Designing a minibinder for a YpoC-like domain-containing protein

Target sequence: MKEELIVLEASIDEAIKNRKMKQKENQQKIDRYYQLLIDILNEINEIDSTDRQLDYDKKPLNFNDRIEYFESHKYQYMGYEQIKTMMKEVLKLKAVHDLKKKK

Starting binder: SAEEHRKAIAGMSKDEKLVYLHKATEKALSDLIENGKGLSYRTRDAIAARQFKMFKELMKEAAQ

Backbone model:
């Protein structure tokens, strides 16, 4: 999972830098990145689903506004950078969750 | 404030404005996470929402 995130981020960053986000394969990388975010968010909230929920107990600050902004600017620099920032927050929440779960 | 950010970007190209505003958004959020730990989650969440509303307006202006 963490290795896949590193590879995806590098690939998406390159596609944005080189202005190749109109290519479907690059858009699919952002779609995959979004799904990884939701999978982790569901995991830390102990929800057995692949779908984004309307409400989460453990989530990034201002999550619903920021995710709507991402969806409105999907496949663009501004949208991707927002979801990348949310991923950093979610990974911190996951680290806390994983420590508590082993107790 | 919004006015300070408008002044900072006034001479920039559209692409430069959007990069600046994204970095400013990320910095404001990072500061809130790192330096706002004396505040409750609910308070930080409300501040984040207000800041993001401001940055969305600035990004909309910059895209025009």
């Amino acid at each position: 999972m963490k290795e896949e995130l590193i590879v995806l981020e590098a690939s998406i960053d390159e596609a944005i830098k080189n202005r190749k986000m109109k290519q479907k394969e690059n858009q699919q990388k952002i779609d995959r990145y979004y799904q990884l975010l939701i999978d982790i968010l569901n995991e830390i909230n102990e929800i057995d689903s692949t779908d984004r929920q309307l409400d989460y107990d453990k989530k990034p600050l201002n999550f619903n506004d920021r995710i709507e902004y991402f969806e409105s600017h999907k496949y663009q620099y501004m949208g991707y950078e927002q979801i990348k920032t949310m991923m950093k927050e979610v990974l911190k929440l996951k680290a806390v969750h994983d420590l508590k779960k082993k107790k | 404030s919004a006015e300070e950010h408008r002044k900072a970007i006034a001479g920039m190209s559209k692409d430069e404005k959007l990069v600046y505003l994204h970095k400013a958004t990320e910095k404001a959020l990072s500061d809130l996470i790192e330096n706002g730990k004396g505040l409750s989650y609910r308070t930080r969440d409300a501040i984040a929402a207000r800041q993001f509303k401001m940055f969305k307006e600035l990004m909309k202006e910059a895209a025009q």

Every structure and effect on binding described here is a computed estimate, presumably reasonable, but never measured.

1. What does Y41R do to the starting binder? The predicted effect is positive. Tyr41, in the binder's third helix, only rests against Leu61 in a target loop. Arg41 keeps that contact and adds hydrogen bonds to the backbone of the target's Lys59 and Pro60. Loops often leave carbonyl groups exposed, and a long side chain with several hydrogen bond donors probably suits them. This design becomes the incumbent, the best so far and the basis for the next step.

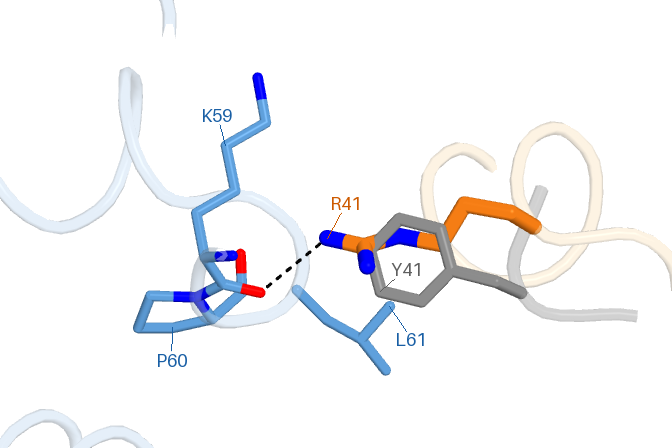
Y41R beside target Lys59, Pro60 and Leu61, with the old side chain gray, the new one orange and target residues blue. The close-ups each come from a single predicted structure, whose polar contacts are dashed; the discussion ignores those that don't recur across predictions.

2. How does the incumbent respond to H22F/T43K? The pair is predicted to weaken binding and is dropped. His22, in the binder's second helix, touches the target's Tyr77 and hydrogen bonds to its Glu81. Phe22 gives up that bond while extending its contacts to target Tyr69 and Met78. Position 43 makes no lasting contact either way. Elsewhere, binder Asp15 loses its salt bridge to target Arg19, and binder Leu18 leaves Tyr77. These losses may matter, but neither replacement can be singled out.

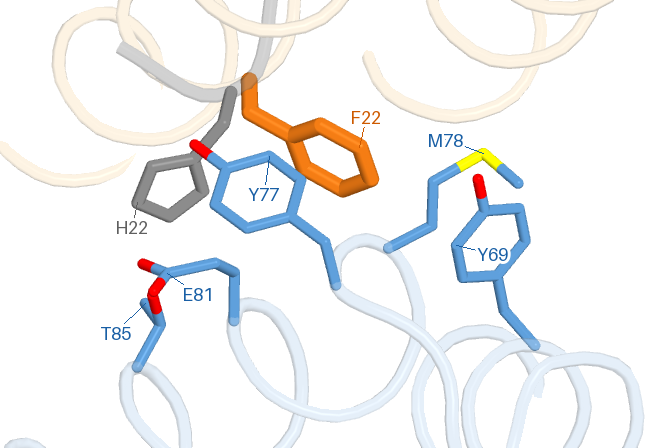
H22F with target Tyr69, Tyr77, Met78, Glu81 and Thr85.

3. What about H22F/R42K/K60E? This set is predicted to destabilize the complex severely, so the incumbent stays. Phe22 lies against the target's Tyr77, Met78 and Glu81, again without the hydrogen bond. Binder Leu18 leaves Tyr77, and binder Lys56 loses a salt bridge to target Asp65. Positions 42 and 60 have no steady partner on the target before or after, and the contacts do not readily explain so large a decline.

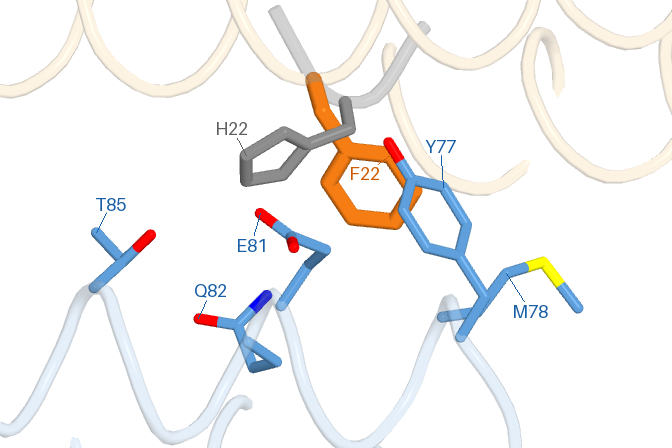
H22F with target Tyr77, Met78, Glu81, Gln82 and Thr85.

4. Where does R41M/F52Y/M59E lead? The predicted effect is strongly negative, and the variant is discarded. All three replacements fall in the binder's third helix. In the incumbent, Arg41 bonds to the target loop, Phe52 lies across target Asp65, Arg66, Tyr69 and Gln82, and Met59 grazes target Tyr69 and Met78. The variant has no reliable modelled placement, so its contacts cannot be read. Methionine cannot make arginine's hydrogen bonds, but the added hydroxyl or the new charge could also be responsible.

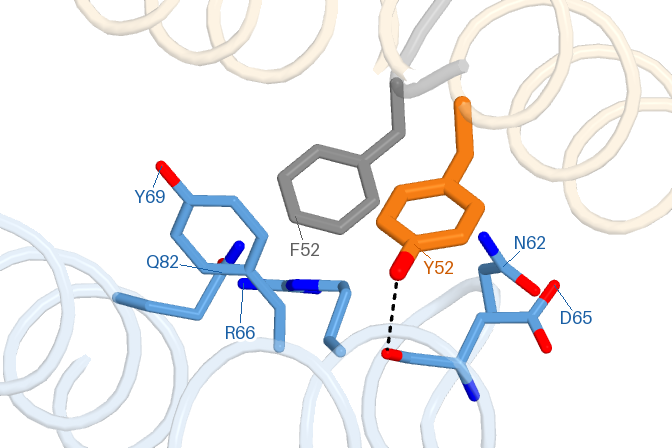
F52Y with target Asn62, Asp65, Arg66, Tyr69 and Gln82.

5. What happens with two aromatic replacements, R41F/K56W? Together they are predicted to be very harmful, and neither is kept. Phe41 covers the target's Lys59, Pro60 and Leu61 but cannot hydrogen bond to their backbone. Trp56 touches target Glu68 and Tyr69, giving up the salt bridge from Lys56 to target Asp65. The binder's Asp15 also loses its bridge, and its Leu18 and His22 leave target Tyr77. The added ring surface apparently fails to repay the lost polar interactions.

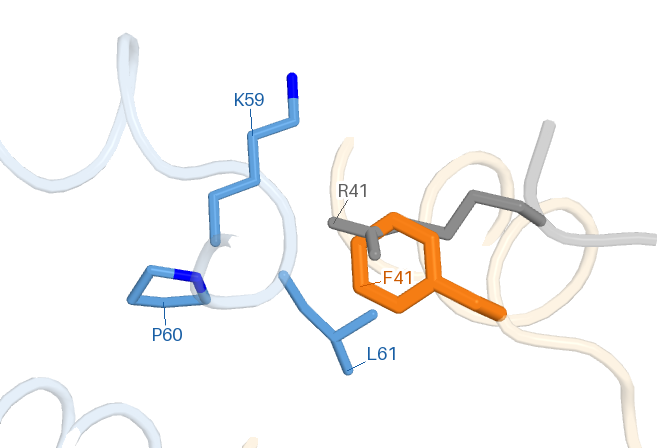
R41F with target Lys59, Pro60 and Leu61.

6. How does H22F/A24Q/T25Y fare? It is predicted to strengthen binding and becomes the incumbent. In the binder's second helix, Thr25 only brushes target Gln82, whereas Tyr25 lies against it and hydrogen bonds to both it and target Arg66. Phe22 now sits on the target's Met78, Glu81 and Gln82, while position 24 stays off the interface. Binder Leu18 and Leu29 lose their contacts with target Tyr77 and Leu61, respectively. Since H22F also appeared in two unfavorable variants, the reach and hydroxyl of Tyr25 are a plausible source of the gain, though no variant isolates it.

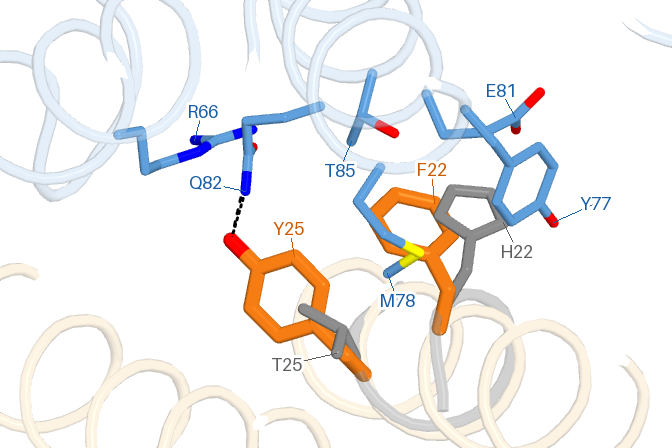
H22F and T25Y with target Arg66, Tyr77, Met78, Glu81, Gln82 and Thr85.

7. What does reversing a charge with R41D do? It is predicted to destabilize the complex, so Arg41 stays. Asp41 has no steady contact with the target, forfeiting both the backbone hydrogen bonds and the contact with Leu61. Binder Leu29 and Ala48 settle against Leu61, and binder Leu18 against target Met78, without making up the difference. Aspartate is probably too short, and its charged form has no hydrogen to donate to a carbonyl.

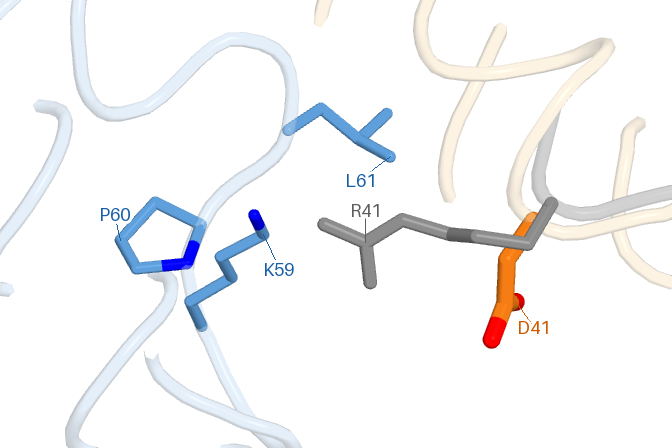
R41D with target Lys59, Pro60 and Leu61.

8. What comes of A48E/M59W? The pair is predicted to stabilize the complex, and both replacements are carried forward. Ala48 hardly reaches the target's Leu61 and Asn62. Glu48 lies along both and forms a salt bridge with target Arg66. Farther along the third helix, Trp59 keeps the contact Met59 made with target Met78 and adds Tyr69. Binder Phe22 and Glu26 also gain target Thr85, and binder Leu18 gains Met78. A matched charge and a broad ring on a hydrophobic patch could each help, but their shares are unknown.

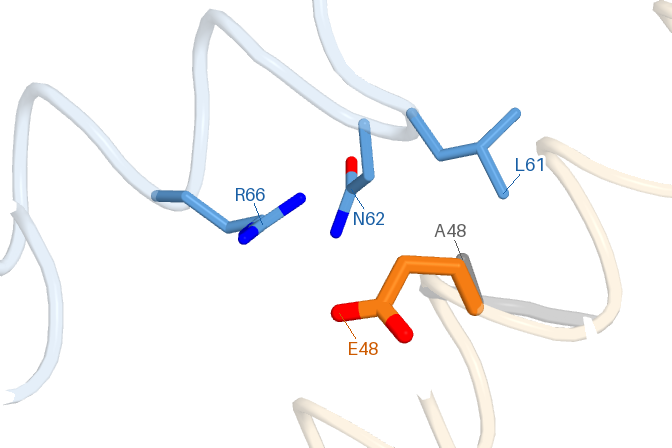
A48E with target Leu61, Asn62 and Arg66.

9. Does F22V/R44K change anything? It is predicted to be harmless but no improvement, so the incumbent stands. The smaller Val22 keeps target Met78 and Glu81, trading Gln82 and Thr85 for Tyr77. Lys44 leans on target Leu61 just as Arg44 does. Binder Glu26 loses its salt bridge to target Lys88 and approaches the like-charged Glu81, while binder Leu29 and Phe52 pick up target Glu89 and Gln82, respectively. The gains and losses may simply cancel.

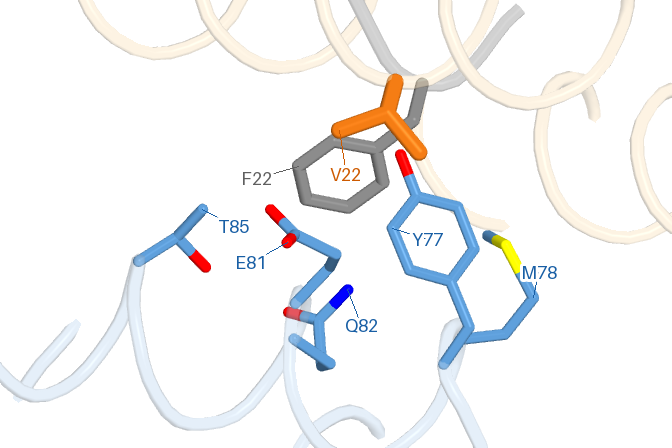
F22V with target Tyr77, Met78, Glu81, Gln82 and Thr85.

10. What is the effect of L29V? Binding is predicted to weaken, and Leu29 is retained. Both side chains only graze the target's Arg66, Thr85 and Glu89, so direct contacts do not explain the result. However, the binder's Phe22 and Glu26, in the same helix, both lose Thr85. Valine branches close to the backbone and suits helices less well than leucine, which may subtly alter how this helix sits.

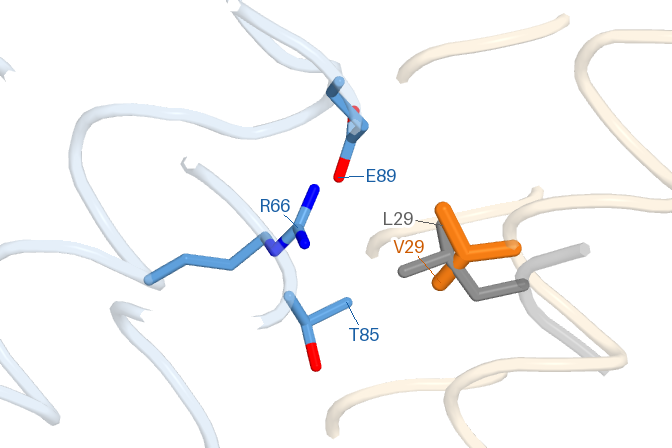
L29V with target Arg66, Thr85 and Glu89.

11. And a larger ring, with F22W? The predicted effect is neutral, and the replacement is not adopted. Trp22 keeps the target's Met78, Glu81 and Gln82 and exchanges Thr85 for Tyr77. Binder Leu29 gains target Glu89, but binder Tyr25 loses its hold on Gln82, Asp15 loses its salt bridge, and Glu26 nears the negative charge of Glu81. Taken with step 9, this suggests that position 22 accepts hydrophobic side chains of quite different sizes.

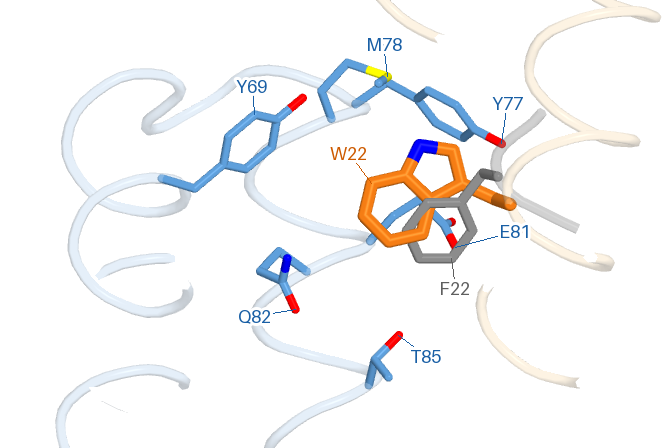
F22W with target Tyr69, Tyr77, Met78, Glu81, Gln82 and Thr85.

12. What follows from E26N/R41M? The predicted effect is negative, leaving the incumbent in place. Glu26 touches target Thr85 and pairs with target Lys88, while neutral Asn26 merely skims Glu81 and Thr85. Met41 makes no backbone hydrogen bonds and scarcely reaches target Leu61. Smaller contacts shift as well, with binder Trp59 leaving target Met78. Either replacement could contribute, but step 9 lost the Lys88 bridge without a net cost, so suspicion falls more on the loss of Arg41.

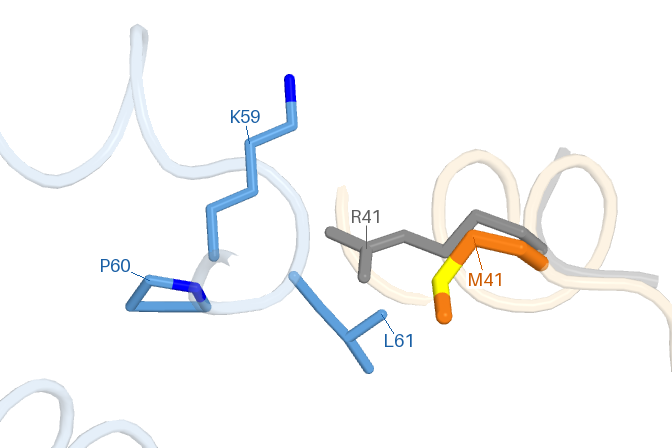
R41M with target Lys59, Pro60 and Leu61.

13. How does the complex take F22E/L32N? It is predicted to be greatly destabilized, and the variant is set aside. The binder adopts a different pose. Glu22 abandons the patch around target Met78 and Glu81 for target Val96 and Lys100, forming a salt bridge with the latter. Asn32 loses the contact Leu32 made with target Leu61. A negative charge beside Glu81 and a polar group against Leu61 could both disfavor the original pose, and the new bridge does not rescue the design.

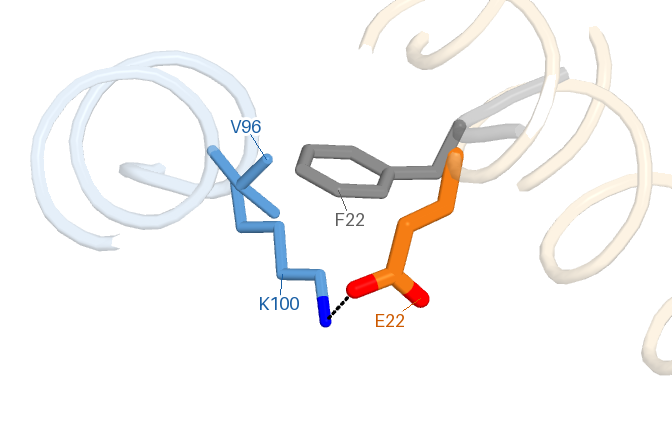
F22E with target Val96 and Lys100, the old binder laid onto the new pose.

14. What of L32V/I33V? Predicted binding is essentially unchanged, and the incumbent remains. In the binder's second helix, Val32 still meets target Leu61 and Val33 still meets target Glu89, while binder Leu29 gains target Arg66. Unlike the asparagine of the previous step, valine preserves the hydrophobic character, which may matter more here than exact size.

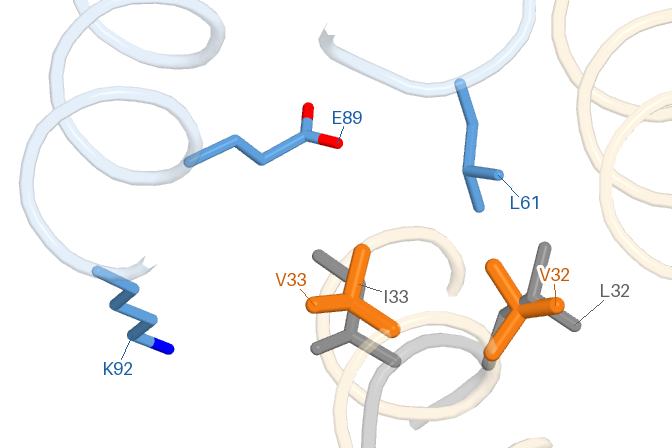
L32V and I33V with target Leu61, Glu89 and Lys92.

15. Where does E26Y/A49K/F52L leave the design? The set is predicted to weaken binding sharply and is not kept. It removes the charge that pairs with target Lys88, puts a long lysine where Ala49 grazed target Asn62, and takes away the ring lying on target Asp65, Arg66 and Tyr69. No dependable pose emerges, so there are no new contacts to assign the blame.

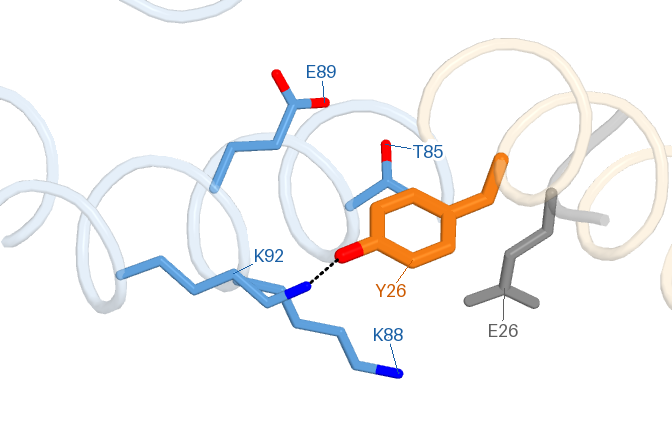
E26Y with target Thr85, Lys88, Glu89 and Lys92.

16. What does D45F/E48L bring? The predicted effect is strongly negative, and both original residues stay. In the incumbent, Asp45 hydrogen bonds to the backbone of target Asn62, and Glu48 pairs with target Arg66. The hydrophobic replacements can do neither, and the variant's placement is too uncertain to interpret. This stretch probably needs polar partners, although the two replacements cannot be weighed separately.

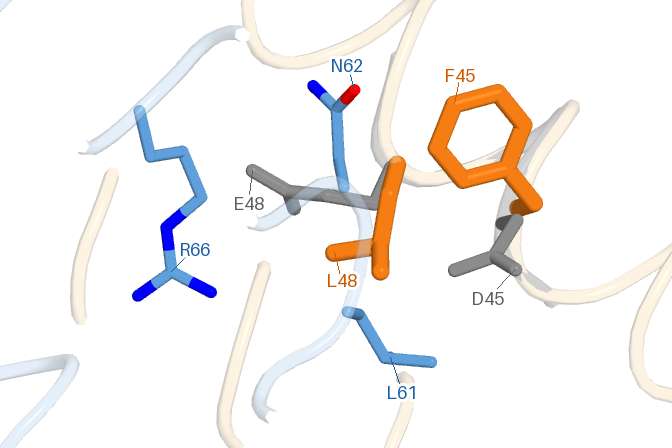
D45F and E48L with target Leu61, Asn62 and Arg66, the variant laid onto the earlier design's pose.

17. What does F52L do alone? It is predicted to be very harmful, so Phe52 remains. Leu52 still touches the target's Asp65 and Arg66 but no longer reaches its Tyr69, and binder Leu18 slips off target Met78. The flat aromatic ring seems to supply a fit that leucine cannot. This replacement could by itself account for much of the decline in step 15.

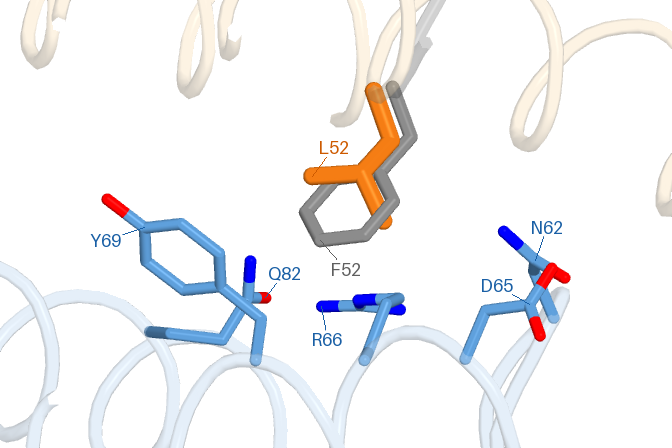
F52L with target Asn62, Asp65, Arg66, Tyr69 and Gln82.

18. How does L18M/F22Y/L29E compare with the incumbent? It is predicted to weaken binding and is dropped. Met18 adds target Tyr77 to its Met78 contact. Tyr22 hydrogen bonds to the Met78 backbone and gains Tyr77 but loses target Gln82 and Thr85. Glu29 forms a salt bridge with target Arg66, yet sits near the target's Glu89, while binder Glu26 leaves Thr85 and approaches target Glu81. Repulsion between like charges may outweigh the new bonds, though no replacement is isolated.

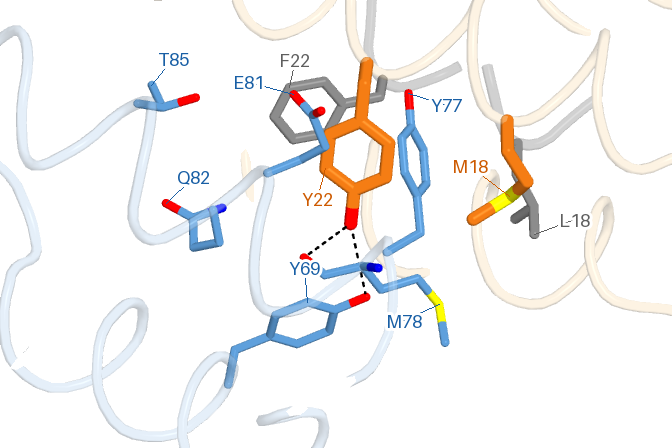
L18M and F22Y with target Tyr69, Tyr77, Met78, Glu81, Gln82 and Thr85.

The best design is the incumbent from step 8, carrying H22F/A24Q/T25Y/Y41R/A48E/M59W. It is predicted to bind far more strongly than the starting binder, with a confidently modelled interface.

Final binder: SAEEHRKAIAGMSKDEKLVYLFKQYEKALSDLIENGKGLSRRTRDAIEARQFKMFKELWKEAAQ

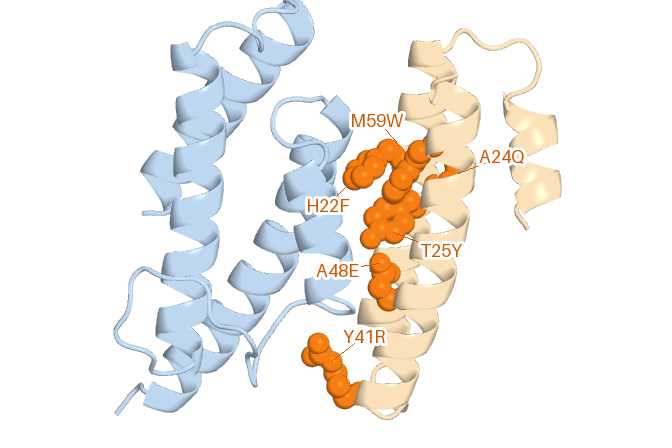
The whole final complex, with the target pale blue, the binder pale orange and side chains that differ from the start as orange spheres.

What does this target want from a binder? Along the third helix, the predictions favor arginine at 41 to bond with the backbone of target Lys59 and Pro60, and phenylalanine at 52 against target Asp65, Arg66 and Tyr69. These have the clearest support from single replacements. Evidence from combined replacements favors aspartate at 45 for the target's Asn62 backbone, glutamate at 48 for its Arg66, and tryptophan at 59 over its Tyr69 and Met78.

Along the second helix, they favor tyrosine at 25 to bond with target Arg66 and Gln82, and leucine at 29. Hydrophobic side chains suit 22, near target Met78, and 32 and 33, against target Leu61 and Glu89, with some freedom in size. Glutamate at 26 supplies a partner for target Lys88, though that bridge appears less essential.

The predictions argue against replacing Arg41 or Phe52, making positions 45 and 48 hydrophobic together, and adding negative charges beside the target's Glu81 or Glu89.